# Designing a nanobody against UPF0352 protein B3C1_11774

The target is UPF0352 protein B3C1_11774, from Gallaecimonas.

Target sequence: MPFQSKYDPERITNLSSDLLGLLSKEKVPVDLALMVLGNVLSNVVNDNVPAGQRAALVKQFAKTLEQSVVAGHH

Starting nanobody, numbered sequentially along its chain: QVQLVESGGGSVQAGGSLRLSCAASGYDISAYNFAWFRQAPGKGDERVAVIETIFGYTNYADSVKGRFTISQDNAKNTVYLQMNSLKPEDTALYYCASWNPLRSLGRASNWGQGTQVTVSS

Folding the sequences together gives this model.
Amino acid sequence: MPFQSKYDPERITNLSSDLLGLLSKEKVPVDLALMVLGNVLSNVVNDNVPAGQRAALVKQFAKTLEQSVVAGHH
Amino acid sequence: QVQLVESGGGSVQAGGSLRLSCAASGYDISAYNFAWFRQAPGKGDERVAVIETIFGYTNYADSVKGRFTISQDNAKNTVYLQMNSLKPEDTALYYCASWNPLRSLGRASNWGQGTQVTVSS
């Protein structure tokens, strides 16, 4: 069964805010934050996405992520 | 500069078909979600169709399911809305919008100006 988006933006915003809040509360520096988020992402994909679909999904995700952050701000 | 330009609107009799185009410039559409919206006189905006980039999902308003199809052609940097079996209630200004699902969380960051569709009985 293919994945479908069923989630409204408010649910995504709330979960994202909770995660950012955790990183802020723990004073996580950016290099550690990226390592942690990368590990979590990899585990979610490996645990939930059929093996034959993982490479294409991750490639598409990486393309979209690159575009989300290329504005030249720090 | 990032720009979306719609075309393909016009007048058509009920039962007819139109294909709308949303041509993008200034960015690669393959990294973005797209939606078609419509605004009929005296009504709020209605999200008609969505194509999601990461998982490849499409979604449609109940009022157009089975009649409308959203698609994209990455080589032409263009998103389409194929509208079949048109009804007078489909008369509206149709416009496209795009957003990066990892940045905007569904709030459109780019909008076209729209193309008018008029369906007469």
């Amino acid at each position: 069964m293919p994945f479908q988006s069923k989630y409204d933006p408010e649910r995504i915003t709330n979960l994202s805010s909770d995660l950012l809040g955790l990183l802020s509360k723990e004073k996580v520096p950016v290099d550690l934050a990226l390592m942690v988020l990368g590990n979590v992402l990899s585990n979610v994909v490996n645990d939930n996405v059929p093996a034959g679909q993982r490479a294409a999904l991750v490639k598409q995700f990486a393309k979209t992520l690159e575009q989300s952050v290329v504005a030249g701000h720090h | 500069q990032v720009q979306l330009v719609e075309s393909g609107g016009g007048s058509v009799q009920a039962g007819g078909s139109l294909r709308l185009s949303c041509a993008a410039s200034g960015y690669d559409i393959s990294a973005y979600n797209f939606a078609w919206f419509r605004q009929a006189p005296g009504k709020g905006d209605e999200r008609v169709a969505v194509i999601e980039t990461i998982f490849g999902y499409t979604n449609y308003a109940d009022s157009v399911k089975g009649r409308f199809t959203i698609s994209q052609d990455n080589a032409k940097n263009t998103v389409y809305l194929q509208m079949n079996s048109l009804k007078p209630e489909d008369t509206a200004l149709y416009y496209c919008a795009s957003w990066n699902p990892l940045r905007s969380l569904g709030r459109a960051s780019n909008w076209g100006q729209g193309t008018q569709v008029t369906v007469s009985s």

Every structure and binding effect described here comes from prediction, and none has been measured.

## The three CDRs and the target's helix

Round 1 mutates the nanobody with S30H, Y57F, L105I and G106A, and computed binding goes down. In the parent sequence, S30 of CDR1 hydrogen bonds to target K63 and, through the backbone, to target Q60. Y57 in CDR2 and G106 in CDR3 have no lasting contact, while L105 only grazes target P9. The variant cannot be placed reliably, so disruption at S30 is only a guess.

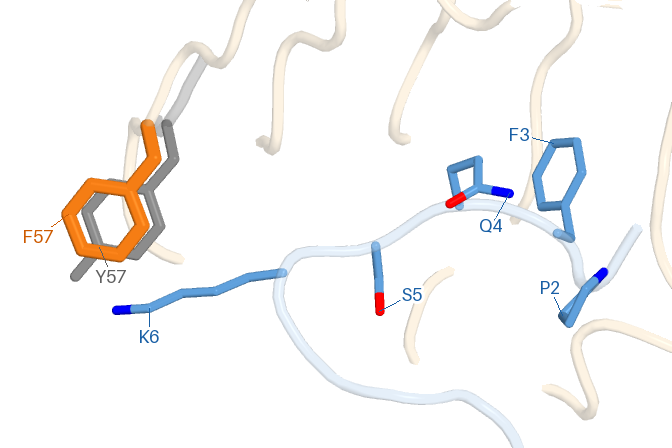
Y57F beside target residues P2 to K6, with the old side chain in gray, the new one in orange and the target in blue. Here and below, any dashes link polar atoms that lie close in one sampled model; the text counts only contacts that most of the models share.

Round 2 pairs S30Q with I54S, and predicted affinity is lower. The parent's I54, in CDR2, rests against F61 and T64 on a target helix. Serine would give up that hydrophobic cover, and glutamine lengthens the polar side chain at 30. With no dependable structure, either could be responsible.

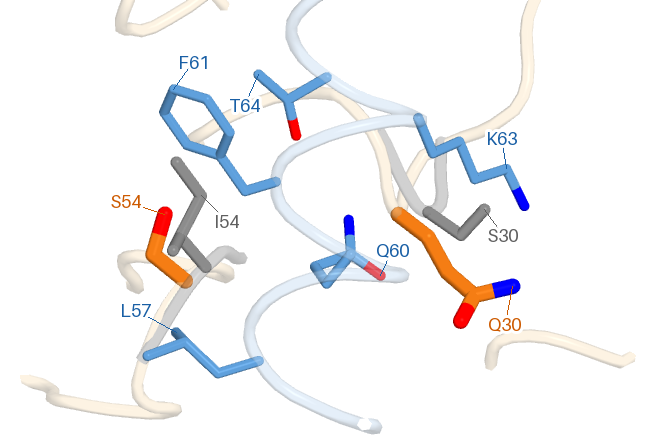
I54S and S30Q near target Q60, F61, K63 and T64.

With E52G, F55L, P101A and L102D, round 3 ranks far lower. In the parent's CDR2, E52 hydrogen bonds to target S5 and F55 touches target L57. In CDR3, P101 meets target T64, and L102 nestles against target F61, T64 and L65. The new binding mode is uncertain, but removing the E52 side chain and pressing a charge into a hydrophobic patch both look costly.

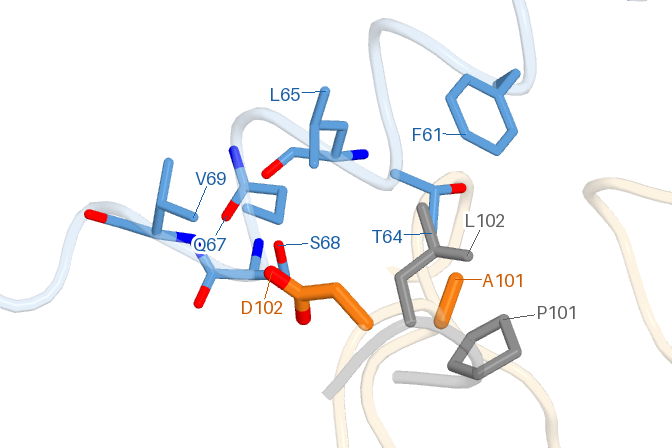
L102D and P101A, overlaid on the parent's pose, near target F61, T64, L65 and S68.

Round 4 tests A31D alone, and the nanobody is less likely to bind, by the model. A31 of CDR1 sits against target K63 and Q67, with a backbone hydrogen bond to target T64. Aspartate might seem a natural partner for the lysine, yet no convincing complex emerges. The spot may be too tight for anything much larger than a methyl group.

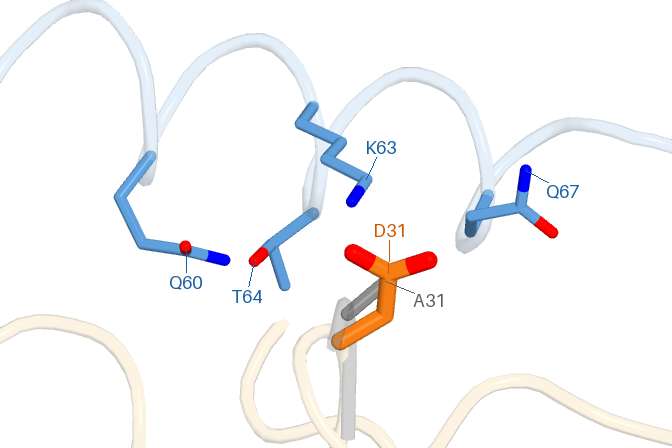
A31D among target Q60, K63, T64 and Q67.

Round 5 combines A31Y, F55Y, Y57F and L102W, and computed binding goes down sharply. Bulky rings replace the alanine beside target K63 and the leucine beside target F61 and L65. Tryptophan is hydrophobic but much broader than leucine, so crowding is plausible. The model settles on no arrangement that could confirm it.

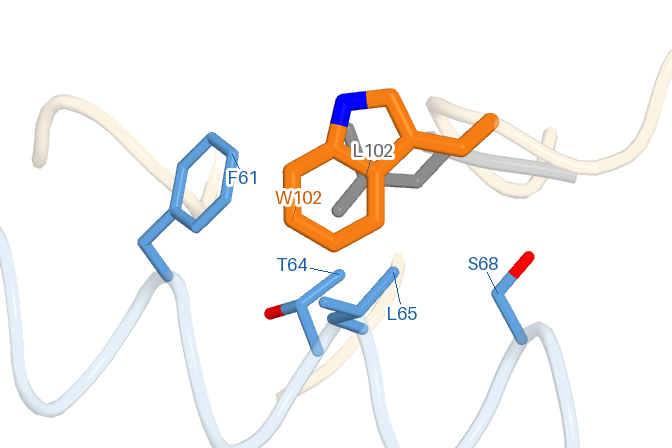
L102W next to target F61, T64, L65 and S68.

After S30E, I54V, F55W and R103L in round 6, the variant is expected to be a weaker binder. Valine shortens the side chain facing target F61, tryptophan enlarges the one at target L57, and leucine replaces the CDR3 arginine lying against target S68. Glutamate could in principle pair with target K63, but the docking is too uncertain to show this or to assign blame.

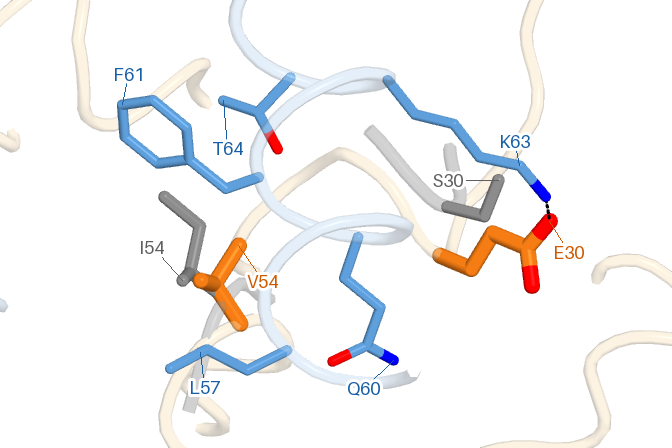
I54V and S30E near target L57, Q60, F61, K63 and T64.

## Side chains of CDR2 and CDR3

Round 7 makes N59S, and predicted affinity is about the same. Neither asparagine nor serine at this CDR2 position keeps a contact with the target, which probably explains the indifference. The parent sequence stays.

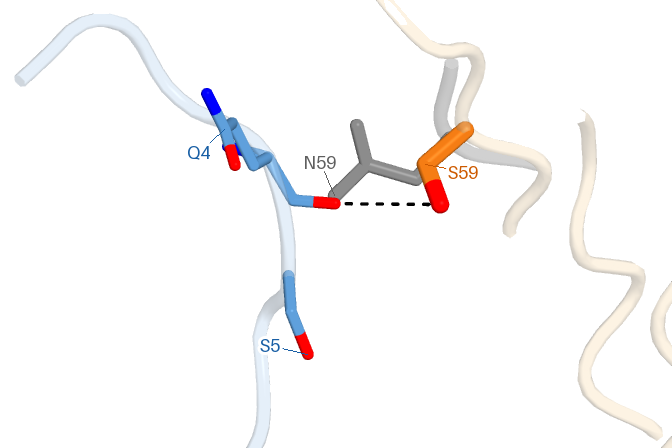
N59S with target Q4 and S5.

I54Y and Y57W make up round 8, which ranks lower. Both enlarge CDR2 side chains, but only I54 has steady partners in the parent, target F61 and T64. A flat, hydroxyl-tipped ring may fit there less well than compact isoleucine, though the variant has no trustworthy pose to inspect.

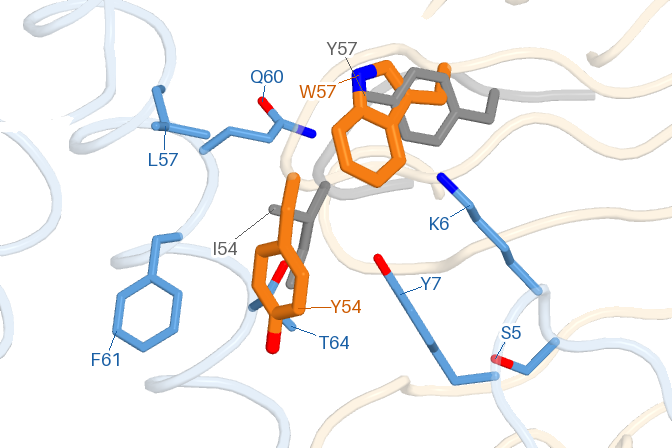
I54Y and Y57W with target S5, K6, Y7, F61 and T64.

Round 9 brings I54L and L102K, and the result is far less likely to bind, by the model. Both original residues touch target F61 and T64, and where their replacements sit is unresolved. Lysine would bring a charge to this hydrophobic surface. Aspartate, tryptophan and lysine at 102 have each accompanied a large drop, suggesting that both leucine's size and its nonpolar character matter, although none was tested alone.

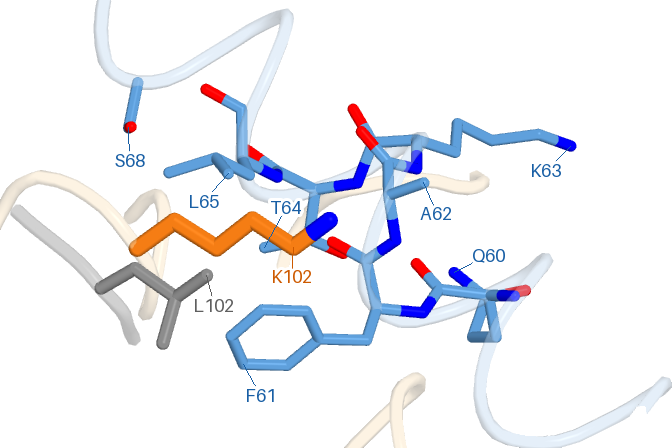
L102K, overlaid on the parent's pose, near target F61, T64, L65 and S68.

With R103H in round 10, computed binding holds roughly steady. The arginine lies against target S68, whereas histidine only brushes it, so this contact seems to contribute little. The mutation is not kept.

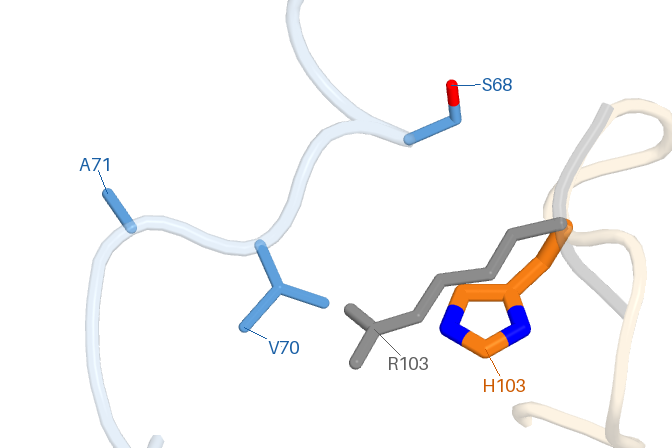
R103H beside target S68, V70 and A71.

Round 11 introduces Y57V and N100E, and predicted affinity is lower. N100 in CDR3 hydrogen bonds to the backbone of target T64 and leans on target S68. Its amide can donate a hydrogen bond, which a charged glutamate cannot. That is a reasonable suspect, but Y57V comes with it and the modelled complex is unreliable.

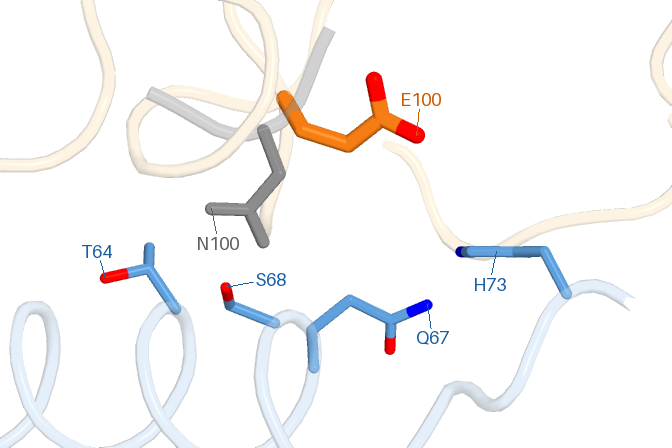
N100E near target T64, Q67, S68 and H73.

## The loops facing target I12, Q60 and K63

Round 12 makes Y32M and L105P, and computed binding goes up. In CDR1, Y32 only grazes target Q67, and methionine has no steady partner in this variant. In CDR3, leucine's faint touch on target P9 gives way to proline sitting against target I12. This hydrophobic contact, perhaps with a stiffer loop, could explain the gain, though the mutations are not separated. Both enter the parent sequence.

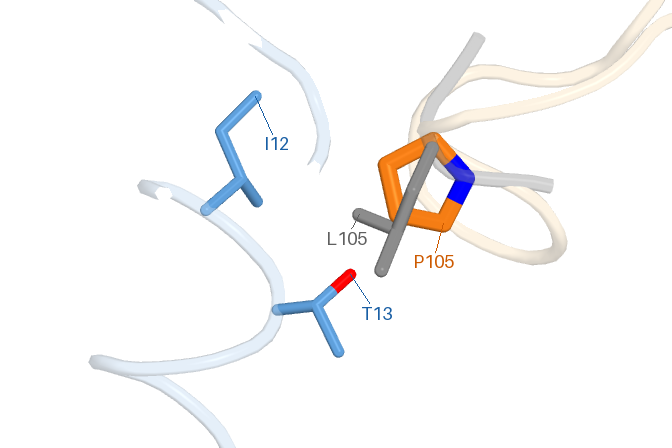
L105P beside target I12 and T13.

T53V is the only mutation in round 13, and the nanobody is expected to be a stronger binder. Threonine at this CDR2 position hydrogen bonds to target Q60, while the similarly shaped valine simply rests against it. Framework R47 also gains a contact with target Q4. The hydrogen bond may have been worth little, since polar groups must shed water to pair up. V53 is carried forward.

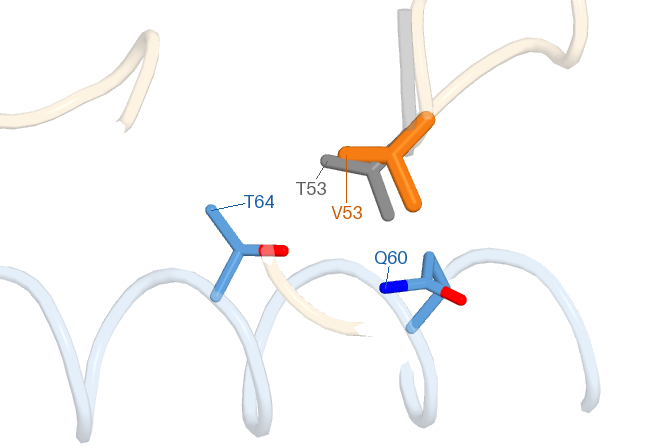
T53V with target Q60 and T64.

Round 14 tries I54M with F55Y and ranks lower. Methionine keeps target F61 but trades target T64 for Q60. Tyrosine leaves target L57 for K6 and Y7 in the target's N-terminal loop, and the nanobody's V50 picks up target F3. The new contacts do not make up for the change, perhaps because isoleucine fits the helix better.

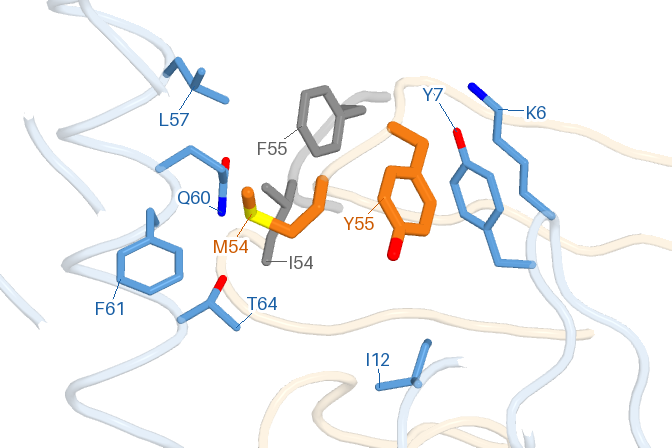
I54M and F55Y with target K6, Y7, L57, Q60, F61 and T64.

In round 15, S30D, F34V, F55T and T58I arrive together, and predicted affinity is higher. D30 keeps the backbone hydrogen bond to target Q60 and forms a salt bridge with target K63. The nanobody's D28 now also pairs with that lysine and hydrogen bonds to target Q67, while A31 loses its Q67 contact. T55 moves from target L57 to K6 and Y7. Positions 34 in CDR1 and 58 in CDR2 have no steady contact before or after.

Charge pairing is an appealing explanation, with short aspartate perhaps fitting where the longer residues tried at 30 did not. No mutation is isolated, however, and all four join the parent sequence.

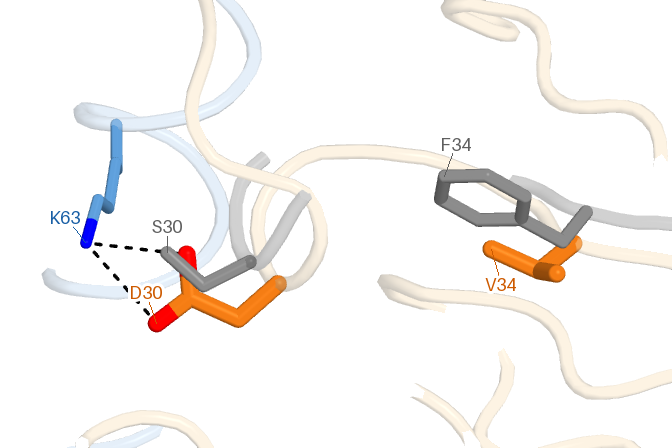
S30D and F34V, with target K63.

Round 16 applies P101I and R103E, and computed binding goes down. Isoleucine contacts target I12 instead of T64, while glutamate still lies against target S68. Elsewhere in the nanobody, I54 lets go of target T64 and gains a backbone hydrogen bond to Q60, and A31 settles against target T64. Losing proline may loosen CDR3, but the charge reversal could also contribute. Neither is kept.

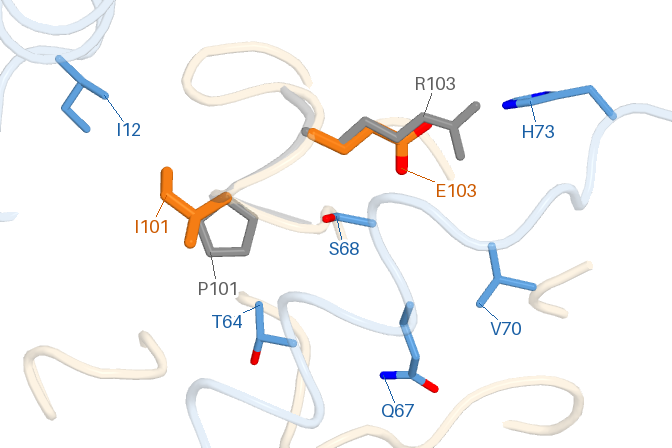
P101I and R103E near target I12, T64, Q67, S68 and V70.

## The whole interface

The best design comes from round 15 and carries S30D, Y32M, F34V, T53V, F55T, T58I and L105P. It ranks far higher than the start, and its predicted interface is moderately confident.

Final sequence: QVQLVESGGGSVQAGGSLRLSCAASGYDIDAMNVAWFRQAPGKGDERVAVIEVITGYINYADSVKGRFTISQDNAKNTVYLQMNSLKPEDTALYYCASWNPLRSPGRASNWGQGTQVTVSS

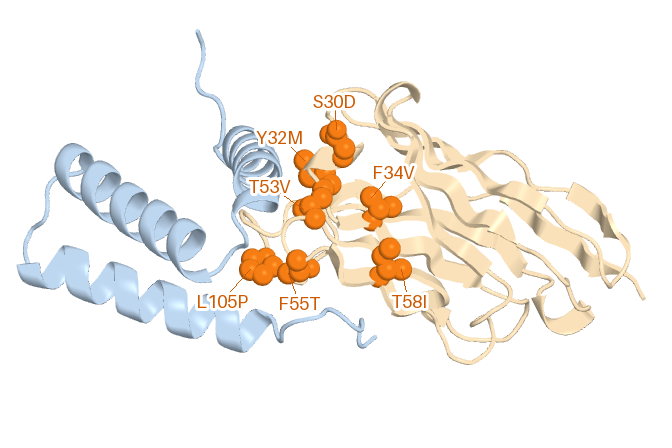
The final complex, with the target in pale blue, the nanobody in pale orange and the side chains that differ from the start as orange spheres.

The predictions favor medium-sized aliphatic side chains against target F61, T64 and L65, supplied by the nanobody's I54 and L102. Around them, they favor small A31 and amide-bearing N100, both hydrogen bonded to target T64, with P101 alongside. Valine is preferred to threonine at 53, facing target Q60. The best design also offers aspartates at 28 and 30 to target K63, and a proline at 105 to target P9 and I12.

The target's N-terminal loop provides another surface. There the nanobody's E52 hydrogen bonds to target S5 and K6, and T55 and Y57 lie against the stretch from S5 to Y7. Its F37, R47, V50 and W99 gather around target F3, though they were never varied. Positions 59 and 103 tolerate serine and histidine, respectively.

The predictions argue against aspartate at 31, charge or extra bulk at 102, and replacing I54, N100 or P101. Only the first of these warnings rests on a mutation tested alone.